Scientist: The target is a Sel1 repeat family protein from an Alphaproteobacteria bacterium, possibly just one domain of it. Its sequence is MADMSNGTADLQAQAEAGDAEAQFRYAQALQYGLGIPMDDDLSMQWYKASAKQGFERARFSLGEICKEGRIIPQDLMQAYVWYRTVADGGGELAAAGQEGCEEVLPYLTPEQVSQAKENATILQGRTT

Our starting design is a 64-residue minibinder: MLEELKKLPKEEKRRVLKELHEIIETQVEILKEAGASPEDVKKFAKKQYQASFDFADSLFRRPF

Folding the sequences together gives this model.
């Protein structure tokens, strides 16, 4: 995210150009209605785009969103998937990701945990 | 204090963030009107907006 001299308009252009941090920040702006109207569906699309590129904060935010069920229905298995990618990613949020996994783990069956770990591995293999 | 702001209703949290972003927009326009270079405007805007988005996350996210 190199330029915000024109506010959210610059953010949108950078997000569309593929900048992972800009995609993350634009998703935040859409989620909170900051300089643009709120749009939960579009926010989720941009969070996912950023997370698919491996942006750690986007992956962590998706874990939080899935766990809390505020803008999408709660999905603790999917929350575990995102937290697992963060926990295994070796970045600054790895410990927070592991804590997220541990928080949702008691609500998952062993089969769900096994599937979520496999899904997290697939996501980690798809980074650019 | 951030802890007291976290206790606000969601609508009030959004209002606080909206007001913060309006202040940042105003400061950016003041710099442009004062003749600040495009590079200085970019540095200021980047720093302030990034801080405001991080603040928004703190305001809406639960503690770890």
């Amino acid at each position: 995210m190199a330029d915000m001299s024109n506010g959210t308009a610059d953010l949108q252009a950078q997000a569309e150009a593929g900048d992972a941090e800009a995609q993350f920040r634009y998703a935040q702006a859409l989620q909170y209605g900051l300089g643009i109207p709120m749009d939960d569906d579009l926010s989720m699309q941009w969070y996912k785009a950023s997370a698919k590129q491996g942006f750690e904060r986007a992956r962590f935010s998706l874990g939080e969103i899935c766990k809390e069920g505020r803008i999408i229905p709660q999905d603790l298995m999917q929350a575990y998937v995102w937290y697992r990618t963060v926990a295994d990613g070796g970045g600054e949020l790895a410990a927070a990701g592991q804590e997220g996994c541990e928080e949702v783990l008691p609500y998952l069956t062993p089969e769900q945990v096994s599937q979520a770990k496999e899904n997290a591995t697939i996501l980690q293999g798809r980074t650019t | 204090m951030l802890e007291e702001l976290k206790k606000l209703p969601k609508e009030e949290k959004r209002r606080v963030l909206k007001e913060l972003h309006e202040i940042i927009e105003t400061q950016v326009e003041i710099l442009k009107e004062a003749g600040a270079s495009p590079e200085d405007v970019k540095k200021f805007a980047k720093k302030q907006y990034q801080a405001s988005f991080d603040f928004a996350d703190s305001l809406f996210r639960r503690p770890f």

Where does it sit?

Colleague: Against the target's N-terminal stretch, including M4 and T8, and a surface of helices and loops bearing R25, Q28, Y32, L34, R57 and R70. All the structures and outcomes here are computed predictions about the interface, not measurements.

Scientist: Binder K32, in helix 2, hydrogen-bonds to target N6 and the backbone of S5. Is K32->E worth synthesizing for tighter binding?

Colleague: No, it is predicted to bind worse, and the mutant cannot be placed reliably. Glutamate cannot donate hydrogen bonds as lysine does, which may be the cost.

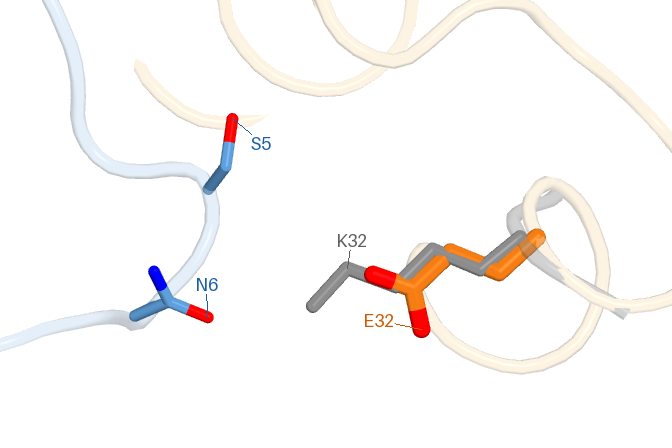
K32->E overlaid on the earlier pose near target S5 and N6, with the old side chain gray, the new one orange and target residues blue. Here and below, any dashes link polar atoms that lie close in one sampled model; a bond that most other predictions lack is treated as absent in the text.

Scientist: Binder K42, in helix 3, rests against target D3. How does K42->H rank against the incumbent?

Colleague: The incumbent is predicted to bind more strongly. The mutant's position is uncertain, but a flexible, positive lysine plausibly suits aspartate better than a mostly neutral ring does.

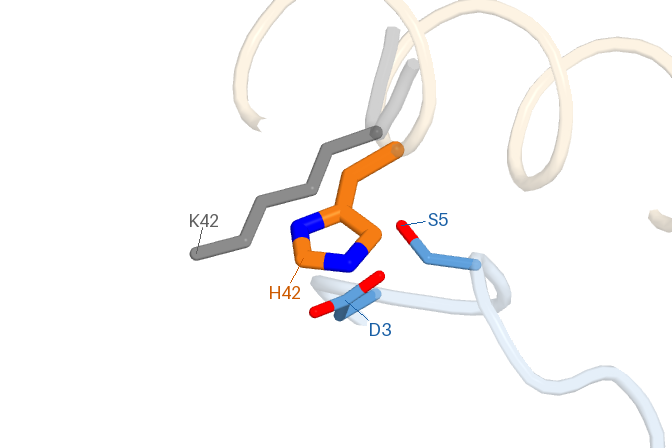
K42->H overlaid on the earlier pose near target D3 and S5.

Scientist: Also in helix 3, Q50 hydrogen-bonds to target E21, and A56 touches target Y32. With Q50->E and A56->Q together, does binding go down?

Colleague: Yes, in the prediction, and no dependable pose emerges. Glutamate might repel E21, or glutamine might crowd Y32; the pair cannot tell us which.

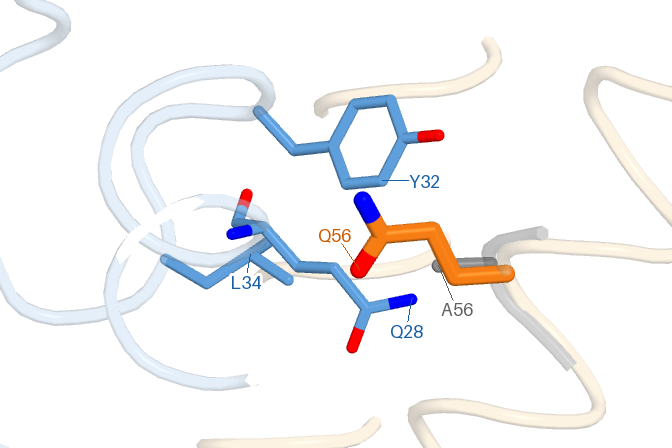
A56->Q overlaid on the earlier pose near target Q28, Y32 and L34.

Scientist: Binder H21, in helix 2, lies against target L34. How does H21->Q change affinity?

Colleague: It lowers predicted affinity and leaves the placement unclear. Perhaps a flexible amide covers leucine less well than a flat ring.

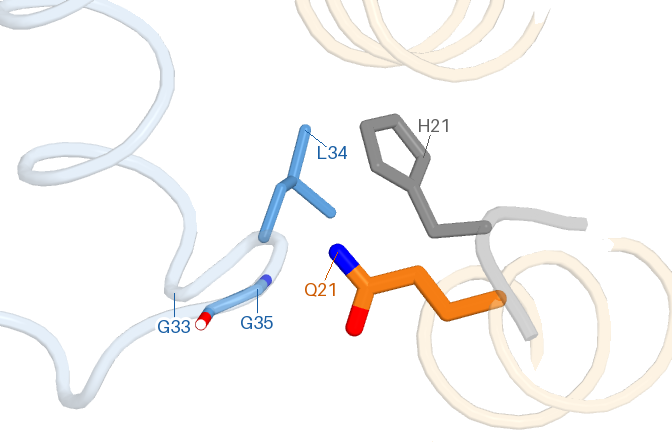
H21->Q near target G33, L34 and G35.

Scientist: F60, in binder helix 3, leans on target Y32. Is F60->E worth making?

Colleague: No, binding is expected to weaken. There is no trustworthy pose, but a carboxylate is probably a poor substitute for an aromatic ring against tyrosine.

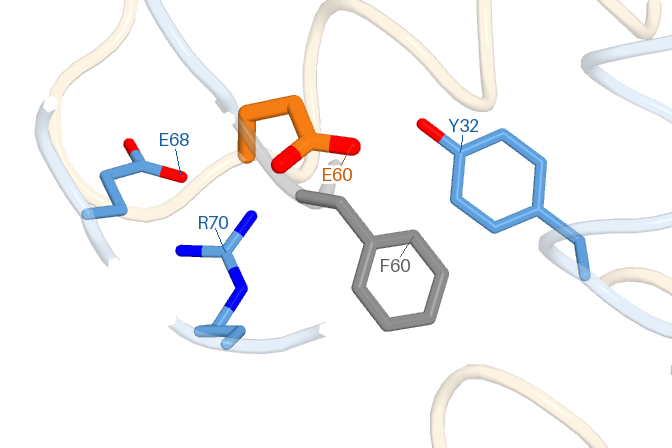
F60->E overlaid on the earlier pose near target Y32, E68 and R70.

Scientist: Binder R14, in helix 2, touches target M38, while Y49, in helix 3, covers target M4 and G7. Which ranks higher, the incumbent or R14->K with Y49->D?

Colleague: The incumbent, by prediction; the mutant has no settled placement. Losing the tyrosine's broad surface could hurt, but so could losing arginine's flat guanidinium group.

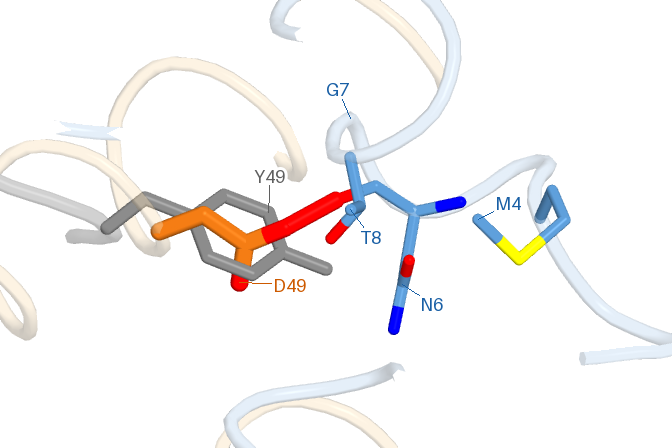
Y49->D near target M4, N6, G7 and T8.

Scientist: Binder K10, in helix 2, sits close to target R70, another positive charge. Does binding drop with K10->L?

Colleague: Yes, computed binding falls, and the pose becomes doubtful. Removing a like charge would ordinarily help, so the contacts don't explain this.

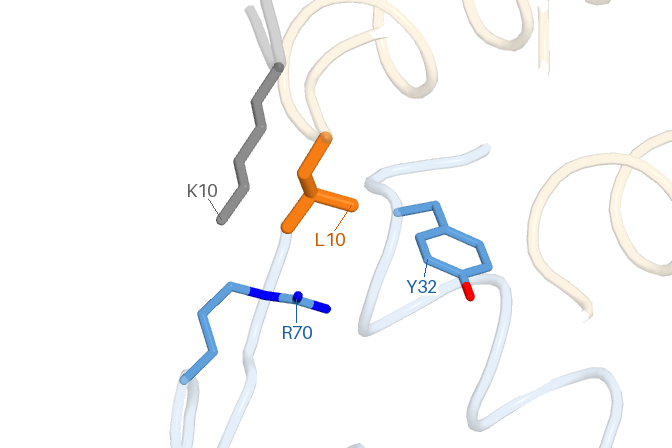
K10->L near target Y32 and R70.

Scientist: In helix 3, V41 touches target S5, and F60 meets target Y32. What do V41->H and F60->I together do to affinity?

Colleague: They probably lower it, and the model cannot position the mutant with confidence. Isoleucine is hydrophobic but lacks an aromatic face, and histidine may be too bulky beside S5. Either could be responsible.

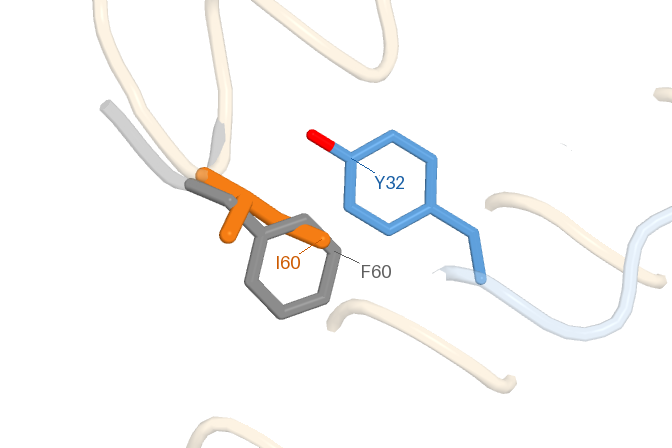
F60->I near target Y32.

Scientist: Back to binder K42, beside target D3. Would K42->F merit synthesis?

Colleague: No, it is predicted to bind worse, with its placement unresolved. Like histidine, phenylalanine gives up the positive charge, which suggests that charge matters near D3.

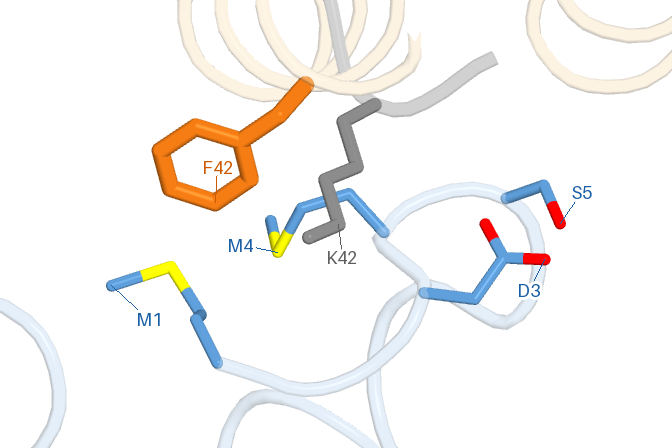
K42->F near target M1, D3, M4 and S5.

Scientist: Binder R14 lies along target M38. How does R14->N compare with the incumbent?

Colleague: The incumbent has the stronger modelled binding. The mutant's pose is unreliable, though asparagine may simply be too short to reach M38.

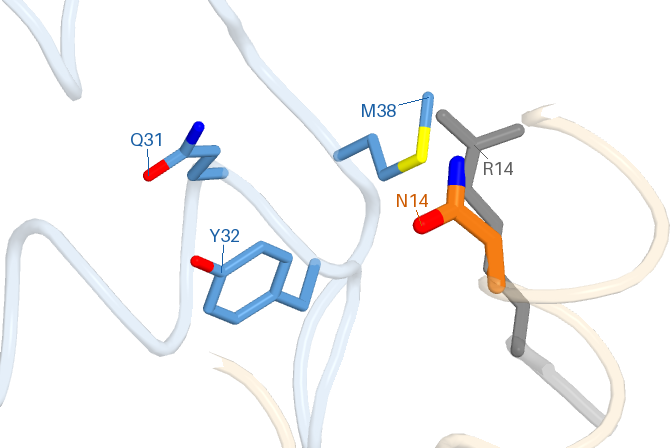
R14->N near target Q31, Y32 and M38.

Scientist: Binder H21 contacts target L34. Does H21->Y weaken binding?

Colleague: No, predicted binding goes up, and this mutant becomes the incumbent. Y21 covers target L34 and G35 and hydrogen-bonds to both the side chain and backbone of T8, although binder F53 loses touch with target M4. Tyrosine seems to supply a ring that glutamine lacks and a reach that histidine lacks.

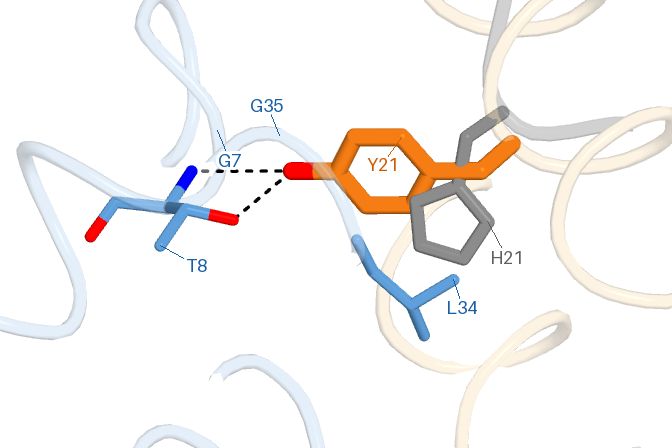
H21->Y near target G7, T8, L34 and G35.

Scientist: V28, in binder helix 2, only grazes target S5. What does V28->H do to affinity?

Colleague: It lowers predicted affinity sharply, and no credible pose remains. So light a contact doesn't explain that. Possibly the larger, polar ring crowds the target or disturbs the binder's own core.

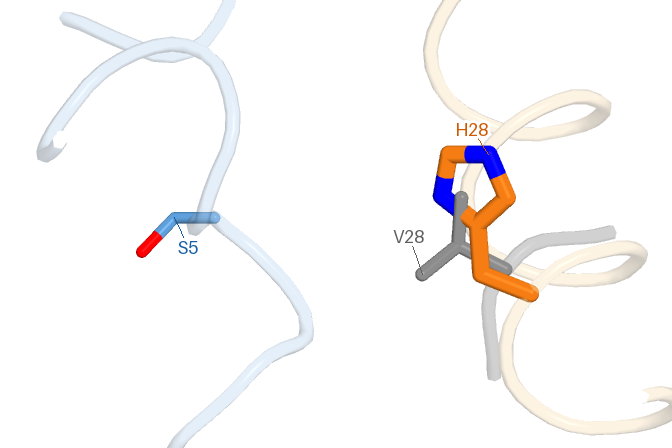
V28->H near target S5.

Scientist: In helix 3, F53 nestles among target L11, R25, Q28, A29 and L34, with a backbone hydrogen bond involving R25. A56 now has no steady target contact. Is F53->Y with A56->G worth synthesizing?

Colleague: Yes, predicted binding is far stronger, and both changes carry forward. Y53 keeps those packing partners, adds M4 and hydrogen-bonds to T8, though the backbone bond to R25 is gone. G56 just brushes Y32. Elsewhere, binder Q50 reaches target M4, while binder D54 and R61 gain hydrogen bonds to target Q28 and Q31, respectively. The hydroxyl is an appealing explanation, but glycine may also let the helix settle differently, and neither change is tested alone.

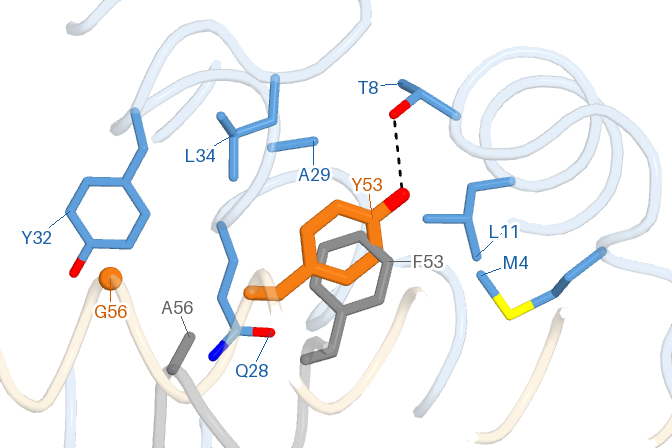
F53->Y and A56->G near target M4, T8, L11, Q28, A29, Y32 and L34.

Scientist: Binder R14 touches target M38, and Y21 bonds to target T8 while covering L34 and G35. Where does R14->N with Y21->F rank?

Colleague: The incumbent is predicted to bind far more strongly. F21 still covers L34 and G35 but loses the bonds to T8, and N14 leaves M38, only skimming Y32. Binder K46 and Q50 lose target M4, while binder K10 comes against target R70. The missing hydroxyl probably matters, but R14->N already hurts alone in the starting design, so both may contribute.

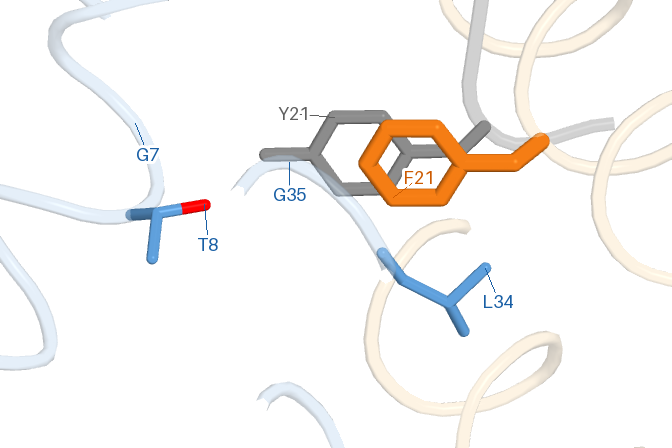
Y21->F near target G7, T8, L34 and G35.

Scientist: Binder Y49 covers target M4 and G7. Q50 touches target M4 and R25 and hydrogen-bonds to E21. Does binding fall with Y49->S and Q50->S?

Colleague: Yes, steeply in the prediction, and the mutant cannot be placed with any assurance. Two small serines would probably leave M4 poorly covered, though their separate costs are unknown.

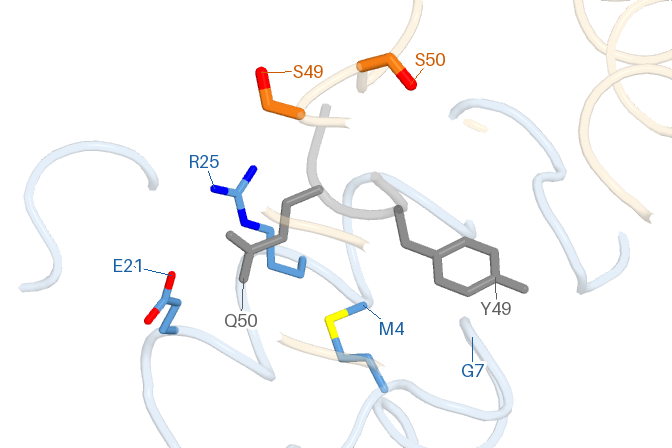
Q50->S and Y49->S overlaid on the earlier pose near target M4, G7, E21 and R25.

Scientist: How does Q50->N alone affect affinity, given that glutamine's contacts with target M4, E21 and R25?

Colleague: It raises predicted affinity, and the change is kept. N50 gives up E21 and M4, but stays against R25 and now hydrogen-bonds to it. The shorter amide may be better placed to accept a bond from arginine.

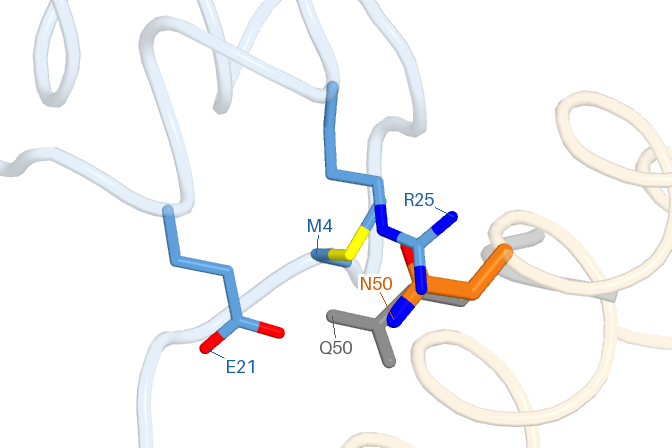
Q50->N near target M4, E21 and R25.

Scientist: Which design comes out best overall?

Colleague: That one, carrying H21->Y, Q50->N, F53->Y and A56->G. It has a confidently modelled interface and is predicted to bind far better than the start. Its sequence is MLEELKKLPKEEKRRVLKELYEIIETQVEILKEAGASPEDVKKFAKKQYNASYDFGDSLFRRPF

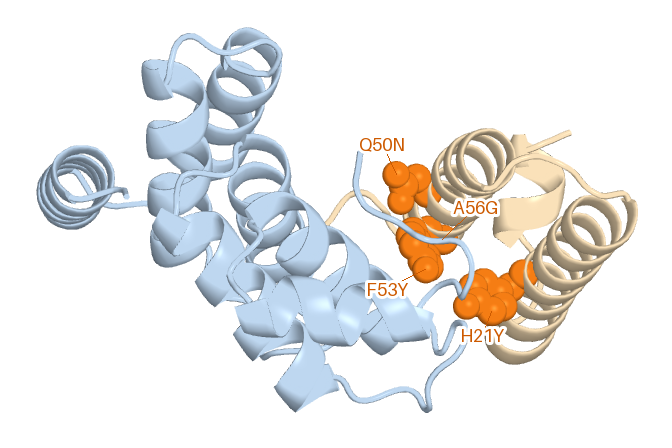
The whole final complex, with the target pale blue, the binder pale orange and side chains that differ from the start as orange spheres.

Scientist: So what does this target want from a binder?

Colleague: The predictions favor tyrosines at binder positions 21 and 53, whose rings cover the patch around target L34 while their hydroxyls reach T8. The evidence is more direct at 21, because Y53 arrives together with G56. They also favor aromatic side chains at 49, over target M4 and G7, and at 60, against Y32, although position 49 only ever changes in pairs.

Among the polar contacts, they favor a short amide at binder position 50 for target R25, lysine at 42 beside D3 and a long arginine at 14 for M38. Binder D54 forms salt bridges with target R25 and R57, D57 hydrogen-bonds to Q28 and Y32, and the tail's R61 and F64 meet target S61 and Y107, respectively, among other neighbours. None of those positions is tested by a change.

The predictions argue against shrinking the aromatics or making them acidic, putting rings at binder positions 28 or 42, and reversing the charge at 32. Even a light or awkward-looking contact may not be safe to alter, as binder V28 and K10 suggest.